The target is a DUF306 domain-containing protein from Deinococcus, and the sequence used here may represent just one of its domains. The binding site spans several strands and their neighbouring loops, and the binder is a nanobody (VHH) of 116 residues. All structures and outcomes described here are model predictions, and none is an experimental result.

Target sequence: MALLIAATPAQASTASVAPLILIDGTWAVARLSSGQTMPTGVRAVLNLVGGRITGTTGCNSVMGRYSHGGSNLVFQGLASTRKFCAGAAGTTETLVLKSLSGAQKVAVYGPTGQKSMRISGTGGTLYLVKQK

Starting nanobody sequence: EVQLVESGGGLVQAGGSLRLSCAASGSISSIDFMGWYRQAPGKQRVVVASIIGESNPYYSNSVKGRFTISRDNAKNTVYLQMNSLKPEDTAVYYCWLFTEDDEEYWGQGTQVTVSS

Modelled complex:
Amino acid sequence: MALLIAATPAQASTASVAPLILIDGTWAVARLSSGQTMPTGVRAVLNLVGGRITGTTGCNSVMGRYSHGGSNLVFQGLASTRKFCAGAAGTTETLVLKSLSGAQKVAVYGPTGQKSMRISGTGGTLYLVKQK
Amino acid sequence: EVQLVESGGGLVQAGGSLRLSCAASGSISSIDFMGWYRQAPGKQRVVVASIIGESNPYYSNSVKGRFTISRDNAKNTVYLQMNSLKPEDTAVYYCWLFTEDDEEYWGQGTQVTVSS
């Protein structure tokens, strides 16, 4: 006598339904792809709210949108102002913008009150710390 | 299963030194960060130092210049050399690691007590 085996629903499709709460907030870049901490006097900050990104690269303002599901993150329509910054601010901007290109993987970690985020993709990795 | 085993904590007088070590064992995917957090009584757990690879340390401002983090990747071991210890360094120190597969692991903690 064979038991009826009900097909299990696709668990992966339901697991991606409520992803945005984990990454919403204001995040300061703490380290770049090399693992190196941010240069003195250069501050890059990303604000992620409801599929919209705004912030600074350390030189220019950046804005655009993102799609987020589970550990997957895709930035779309990124635009920036076009100010020239010499030295570390210009170099940091290049690395930040490369790290936001293409499809990304995202993780949030660390203890309550000290959350961090890693955004990683083919263009590079950003390590961020949550601001107030 | 991954286990982090801390050693080297204890009681020391102000101005003294301690060296913490923490070895990671078990089935671990590629490690991204290793580091140390601490928690004083009644306070939140906060970062002390972290390191990516063997050459990219970070220090909180309260320990910069006094503490040195290092890492031996062949042994999956992180160290914290703590010099010029002060009473405000008294806390439970937690070893911590984060993998490239988004796995976070914590040690059980080791007490460091700095007496005046």
């Amino acid at each position: 006598m064979a038991l009826l085996i009900a097909a299990t629903p696709a668990q992966a499709s339901t697991a991606s339904v409520a992803p945005l709460i984990l990454i919403d907030g204001t995040w300061a870049v703490a380290r770049l792809s090399s693992g190196q901490t941010m240069p003195t006097g250069v501050r890059a900050v990303l604000n992620l709210v409801g599929g919209r990104i705004t912030g600074t690269t350390g030189c220019n303002s950046v804005m655009g949108r993102y799609s987020h599901g589970g550990s997957n993150l895709v930035f779309q329509g990124l635009a920036s102002t076009r100010k020239f910054c010499a030295g570390a601010a210009g170099t940091t901007e290049t690395l930040v913008l490369k790290s936001l290109s293409g499809a990304q993987k995202v993780a949030v970690y660390g203890p309550t009150g000290q959350k961090s985020m890693r955004i990683s993709g083919t263009g590079g990795t950003l390590y961020l710390v949550k601001q107030k | 299963e991954v286990q982090l085993v801390e050693s080297g904590g204890g009681l020391v007088q102000a101005g003294g030194s301690l060296r913490l070590s923490c070895a990671a064992s078990g089935s671990i995917s590629s490690i991204d960060f290793m580091g140390w957090y601490r928690q004083a009584p009644g306070k939140q757990r906060v970062v002390v130092a972290s390191i990516i690879g063997e050459s990219n340390p970070y220090y909180s401002n309260s320990v910069k210049g006094r503490f040195t983090i290092s890492r031996d990747n062949a042994k999956n071991t992180v160290y914290l050399q703590m010099n010029s210890l002060k009473p405000e360094d008294t806390a439970v120190y937690y070893c911590w690691l984060f993998t490239e597969d988004d796995e976070e692991y914590w040690g059980q903690g080791t007490q460091v007590t700095v007496s005046s």

Residues are numbered sequentially along each chain, not by an antibody scheme. On the target, the strands contribute Arg31, Gly35, Gln36, Thr37, Lys105, Ala107, Tyr109, Arg118 and Tyr127, while the loops contribute Ser34 and the stretch from Gly110 to Gln114. Every swap is made in the nanobody, and each variant is built on and compared with the current lead, initially the starting design.

## Variant 1

Ile52Tyr + Phe98Asn scores far below the starting design. In the lead, Ile52 of CDR2 rests against target Arg31, Gly35 and Tyr127, and Phe98 of CDR3 lies against target Ala107, Tyr109 and Arg118. The variant cannot be placed reliably on the target, so its contacts are unknown. Tyrosine may crowd the first patch, and the small, polar asparagine may leave the second poorly covered.

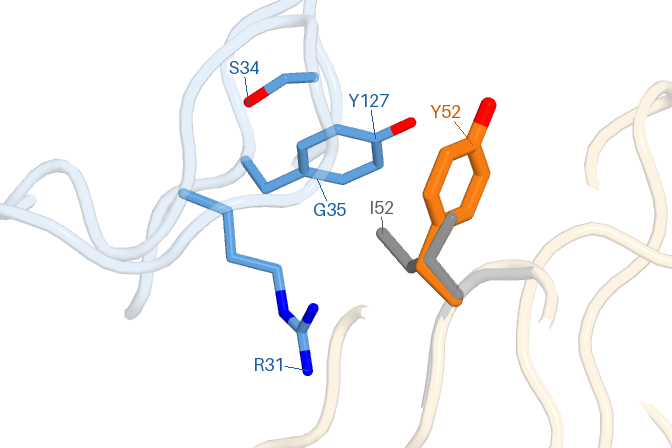
Ile52Tyr is overlaid on the lead's pose near target Arg31, Ser34, Gly35 and Tyr127, with the old side chain gray, the new one orange and target residues blue. Dashes in these pictures mark polar contacts in a single prediction; the description keeps to bonds found in a majority of the models.

## Variant 2

Ile31Asn + Ser55Asn is predicted to diminish binding sharply. Neither Ile31 in CDR1 nor Ser55 in CDR2 makes a lasting contact with the target in the lead, yet the variant has no dependable binding mode. The contacts do not explain this result.

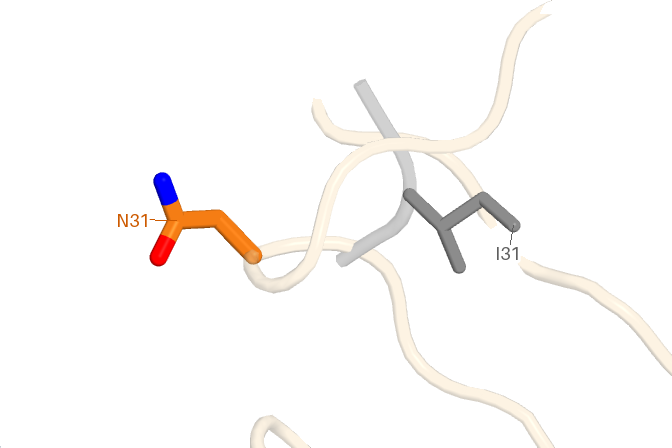
Ile31Asn is overlaid on the lead's pose, with no target residue close enough to be drawn.

## Variant 3

Tyr58Phe + Glu103Lys is expected to hurt. Position 58 in CDR2 leans on target Thr37 with or without its hydroxyl, and position 103 in CDR3 has no stable target contact with either charge. With the contacts unchanged, the cause of the decline is unclear.

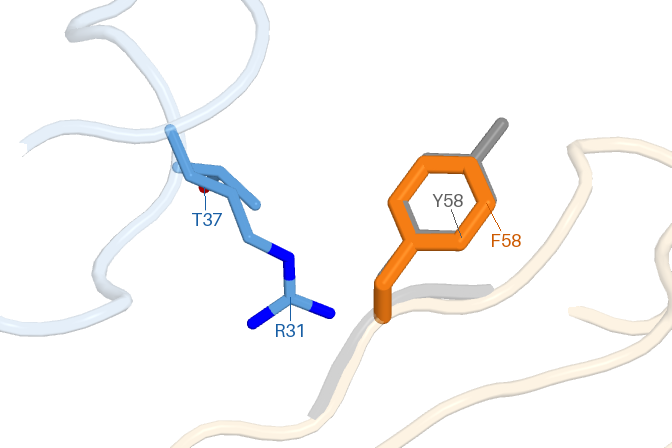
Tyr58Phe is shown with target Arg31 and Thr37.

## Variant 4

With Tyr58Trp + Asp102Asn, the design scores far below the current lead. Asp102 in CDR3 forms salt bridges with target Lys105 and Arg118 and sits against Ala107. Asparagine keeps roughly that shape but lacks the charge, while tryptophan puts a larger ring beside target Thr37. Either change could account for the variant's uncertain placement.

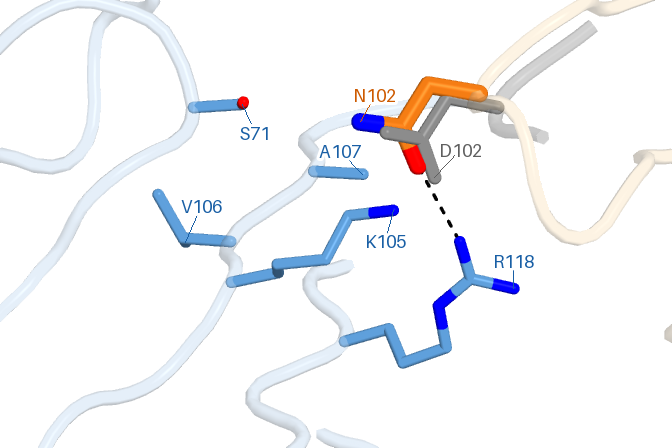
Asp102Asn is shown with target Lys105, Val106, Ala107 and Arg118.

## Variant 5

Phe98Thr + Asp102Tyr is expected to hurt badly. The pair removes both the ring that covers target Ala107 and Tyr109 and the carboxylate that pairs with target Lys105 and Arg118. No reliable complex emerges, plausibly because threonine is too short for the first role and a bulky, neutral tyrosine is unsuited to the second.

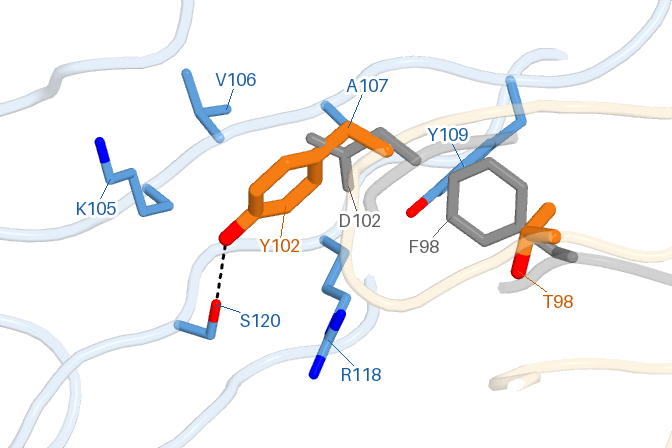
Phe98Thr and Asp102Tyr are shown with target Lys105, Ala107, Tyr109 and Arg118.

## Variant 6

For Tyr58Gly + Glu104Arg, predicted binding falls steeply. Glycine leaves no side chain to meet target Thr37. Glu104 in CDR3 hydrogen-bonds to the backbone of target Gly110, and arginine replaces this acceptor with a longer, positively charged donor. Both losses may contribute, although the new pose is too uncertain to interpret.

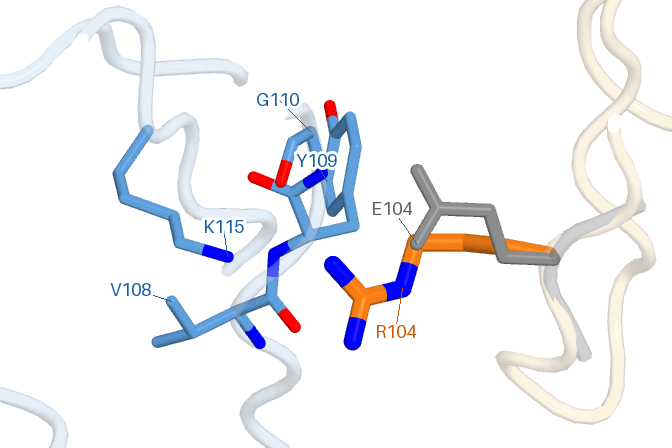
Glu104Arg is overlaid on the lead's pose near target Val108, Tyr109, Gly110 and Lys115.

## Variant 7

Phe98Asn + Glu100Gly scores well below the current lead. The ring against target Ala107, Tyr109 and Arg118 is again removed, this time along with a CDR3 glutamate that only grazes target Lys105 and Arg118. The prediction settles on no clear pose. Loss of the ring is a plausible cause, though glycine may also loosen the loop.

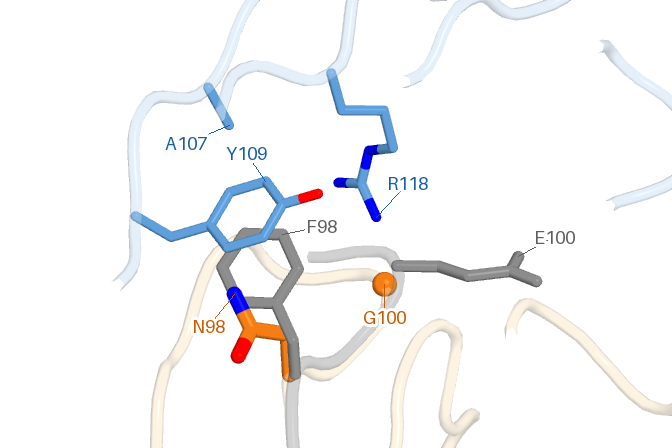
Phe98Asn and Glu100Gly are overlaid on the lead's pose near target Ala107, Tyr109 and Arg118.

## Variant 8

Phe33Tyr + Asn56Gln is predicted to diminish binding greatly. Phe33 in CDR1 contacts target Arg31 and Tyr127. Asn56 in CDR2 makes a backbone hydrogen bond with target Arg31, hydrogen-bonds to the backbone of Ser34 and lies against Gly35. Both swaps are conservative, yet the variant docks unreliably. Glutamine's extra methylene could misalign the amide, but the added hydroxyl at position 33 cannot be ruled out.

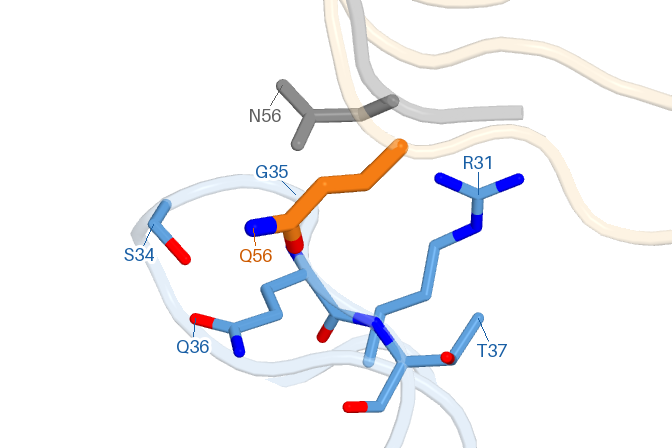
Asn56Gln is overlaid on the lead's pose near target Arg31, Ser34, Gly35, Gln36 and Thr37.

## Variant 9

The pair Ile51Met + Asp102Glu is expected to hurt considerably. Ile51 in CDR2 has only marginal contact with target Arg31. Glutamate preserves the charge that Asp102 presents to target Lys105 and Arg118, but the variant's position on the target is still unresolved. Side-chain length may therefore matter at 102, unless the methionine is responsible.

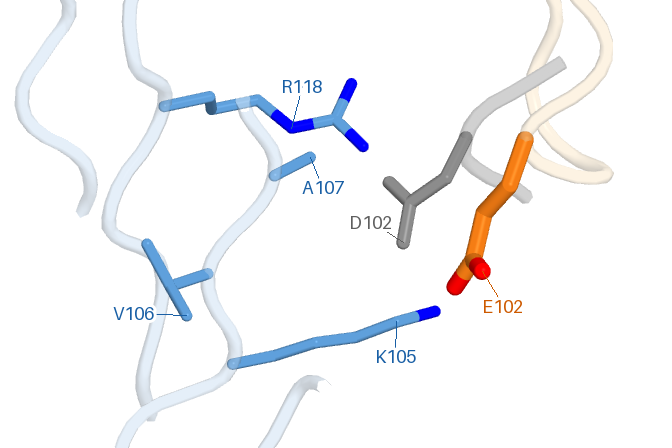
Asp102Glu is shown with target Lys105, Val106, Ala107 and Arg118.

## Variant 10

Ile52Tyr + Asp102Gln scores far below the current lead, and no trustworthy pose is found. Tyrosine again adds bulk where Ile52 meets target Arg31, Gly35 and Tyr127. Glutamine, longer than aspartate and neutral, cannot reproduce the salt bridges to target Lys105 and Arg118. The two effects cannot be separated.

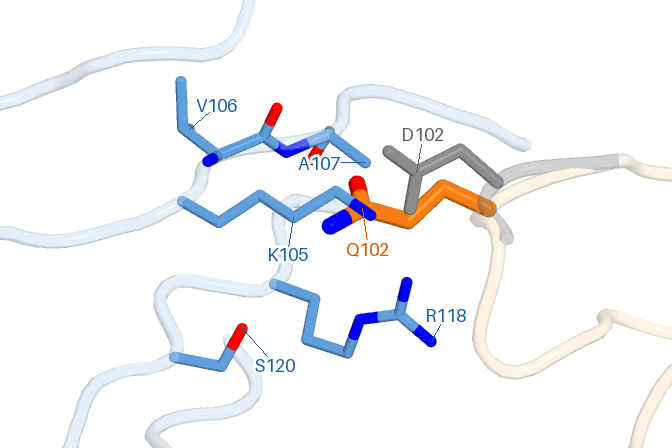
Asp102Gln is overlaid on the lead's pose near target Lys105, Ala107 and Arg118.

## Variant 11

A large drop in binding is predicted for Ser50His + Asn56Gln. In the lead, Ser50 of CDR2 hydrogen-bonds to target Arg31 through both backbone and side-chain interactions, and Asn56 engages Arg31, Ser34 and Gly35. The variant enlarges both residues and loses its defined placement, which suggests that this polar network has little spare room.

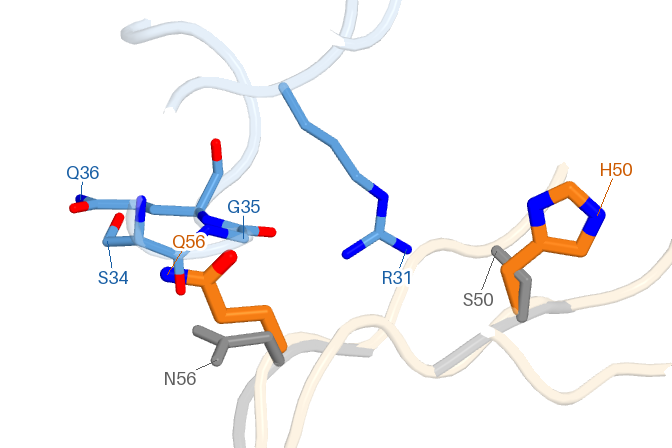
Ser50His and Asn56Gln are overlaid on the lead's pose near target Arg31, Ser34, Gly35 and Gln36.

## Variant 12

Tyr58Phe + Phe98His is expected to hurt severely. Phenylalanine at 58 kept its contact with target Thr37 in variant 3, whereas here the whole pose becomes doubtful. That difference points tentatively to position 98, where histidine offers target Ala107, Tyr109 and Arg118 a smaller, more polar ring.

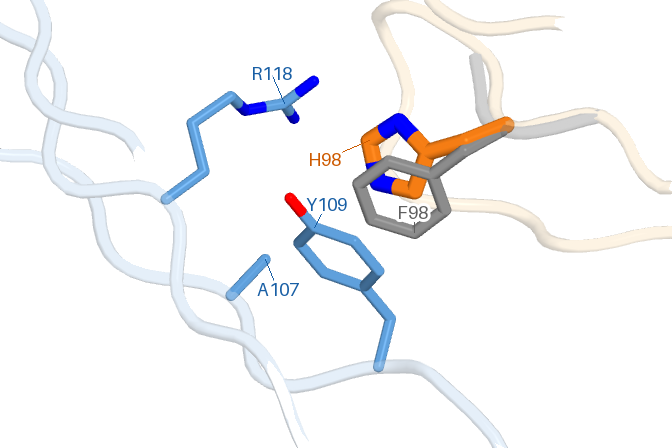
Phe98His is overlaid on the lead's pose near target Ala107, Tyr109 and Arg118.

## Variant 13

Tyr58Val + Glu100Met lands far below the current lead in score. Valine may be too short to reach target Thr37 as the tyrosine does, and methionine removes a negative charge from the fringe of target Lys105 and Arg118. Without a credible pose, neither explanation can be checked.

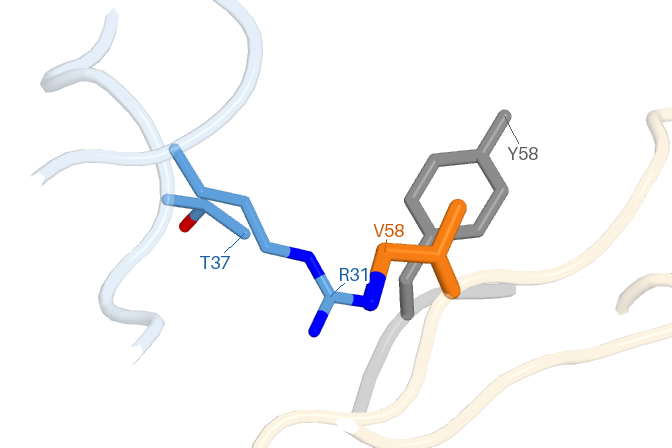
Tyr58Val is shown with target Arg31 and Thr37.

## Variant 14

Ile31Asn + Phe33Pro scores far above the starting design and becomes the current lead. Position 31 still has no persistent target contact. Phe33 lay against target Arg31 and Tyr127, whereas Pro33 only brushes Arg118 and Tyr127. The neighbouring nanobody residue Asp32 loses its salt bridge to target Arg118, along with its hydrogen bond and packing with Tyr127.

In CDR3, meanwhile, Glu100 gains a backbone hydrogen bond with target Lys105, and Asp102 now also packs against that lysine. One reading is that a reshaped CDR1 lets CDR3 seat better, but the contacts explain so large a gain only in part. Ile31Asn also appeared in the much poorer variant 2, which hints at the proline without isolating it.

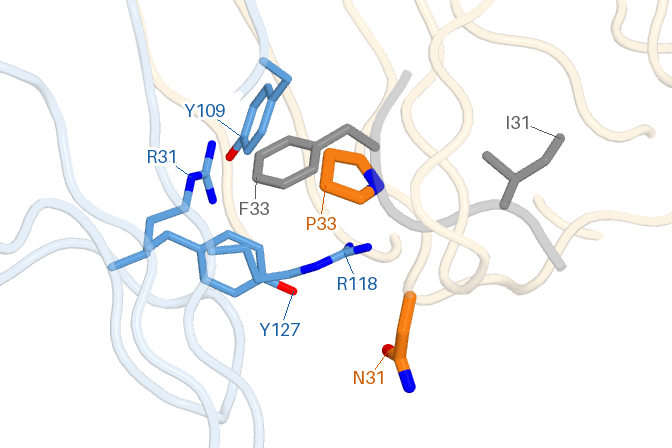
Ile31Asn and Phe33Pro are shown with target Arg31, Tyr109, Arg118 and Tyr127.

## Variant 15

On this lead, Ile52Val + Asp102Gly is predicted to diminish binding heavily. Valine trims the side chain that meets target Arg31, Gly35 and Tyr127. Glycine removes both the salt bridges to target Lys105 and Arg118 and the side-chain packing against Lys105 and Ala107. The latter is the more drastic change and may be why the pose is no longer well defined.

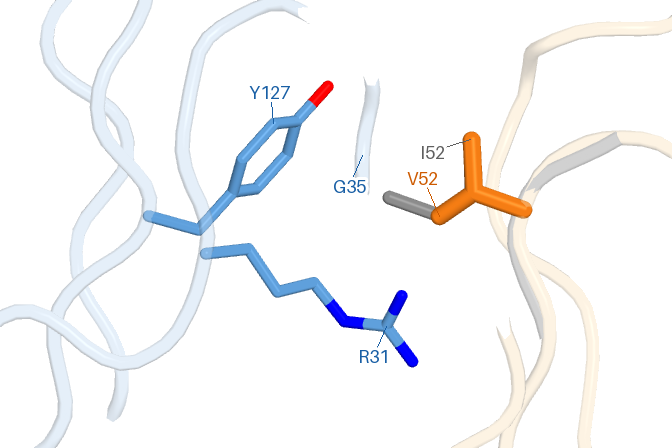
Ile52Val is overlaid on the lead's pose near target Arg31, Gly35 and Tyr127.

## Variant 16

Pro33Glu + Glu103Lys is predicted to boost binding, and both swaps are carried into the new lead. In place of proline's glancing contacts with target Arg118 and Tyr127, Glu33 forms a salt bridge with target Arg31. Nanobody Glu100 gains a backbone hydrogen bond with target Arg118, while Asp102 loses its packing against Lys105 but keeps its salt bridges.

Lys103, like the glutamate before it, makes no consistent target contact, and the same swap was part of the lower-scoring variant 3. The new charge pair at position 33 is thus the likelier source of the gain, although it is not tested alone.

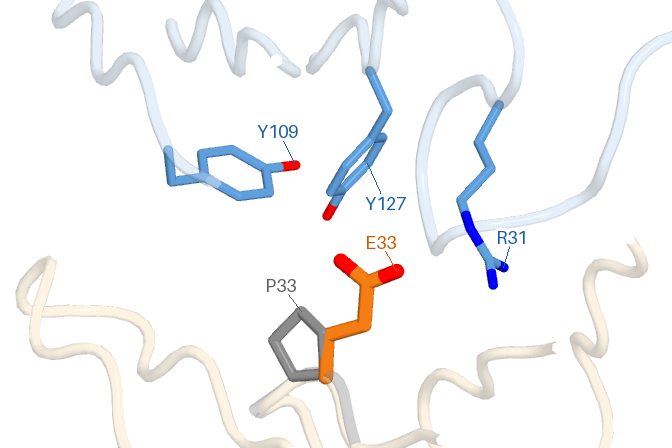
Pro33Glu is shown with target Arg31, Tyr109 and Tyr127, with the old binder overlaid on the new pose.

## Variant 17

Asn56Leu + Pro57Asp scores far below the current lead. Leucine is close to asparagine in size, but its side chain cannot hydrogen-bond to the backbone of target Ser34. Pro57 only skims target Arg31 and Thr37, though its rigidity may help shape CDR2. Either loss could explain why the variant lacks a convincing pose.

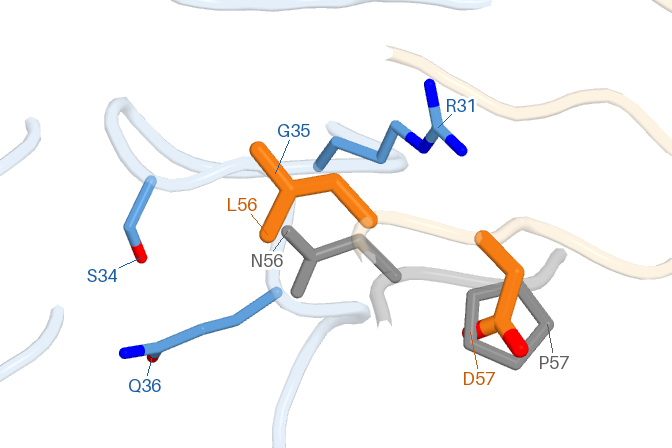
Asn56Leu and Pro57Asp are shown with target Arg31, Ser34, Gly35 and Gln36.

## The final design

The best design overall is variant 16, which differs from the start by Ile31Asn + Phe33Glu + Glu103Lys. It scores far above the starting design, and its interface is predicted with confidence.

Final nanobody sequence: EVQLVESGGGLVQAGGSLRLSCAASGSISSNDEMGWYRQAPGKQRVVVASIIGESNPYYSNSVKGRFTISRDNAKNTVYLQMNSLKPEDTAVYYCWLFTEDDKEYWGQGTQVTVSS

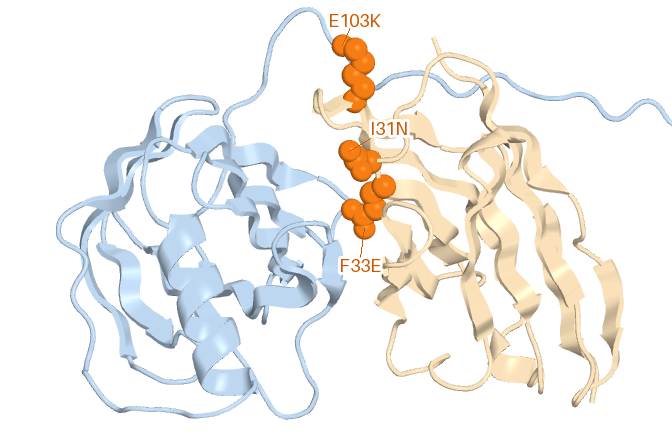
The whole final complex is shown with the target pale blue, the nanobody pale orange and the side chains that differ from the start as orange spheres.

## What the predictions favor

The predictions favor acidic nanobody side chains opposite the target's basic residues: Glu33 for Arg31, and Asp102 for Lys105 and Arg118. In CDR2, they favor small hydrogen-bonding residues, Ser50 and Asn56, at target Arg31 and Ser34, with the medium-sized, hydrophobic Ile52 against Gly35 and Tyr127, and the aromatic Tyr58 against Thr37.

In CDR3, the favored arrangement has the nonpolar ring of Phe98 over target Ala107, Tyr109 and Arg118, with Glu100 making a backbone hydrogen bond to Arg118 and Glu104 bonding to the backbone of Gly110. Trp96 also contacts target Tyr109, while the framework meets target Pro111 through Tyr37, Arg45 and Trp106, and Gln114 through Val46 and Val47. These tryptophan and framework contacts are never varied, so their importance is untested.

Because every variant carries two swaps, preferences at single positions remain inferences. With that limit, the predictions argue against neutralizing or lengthening Asp102, making position 98 smaller or more polar, enlarging Ser50, resizing Ile52, or replacing Asn56 or Tyr58. CDR1 appears the most adaptable region, and there the predictions favor an acid at position 33 over the original aromatic ring.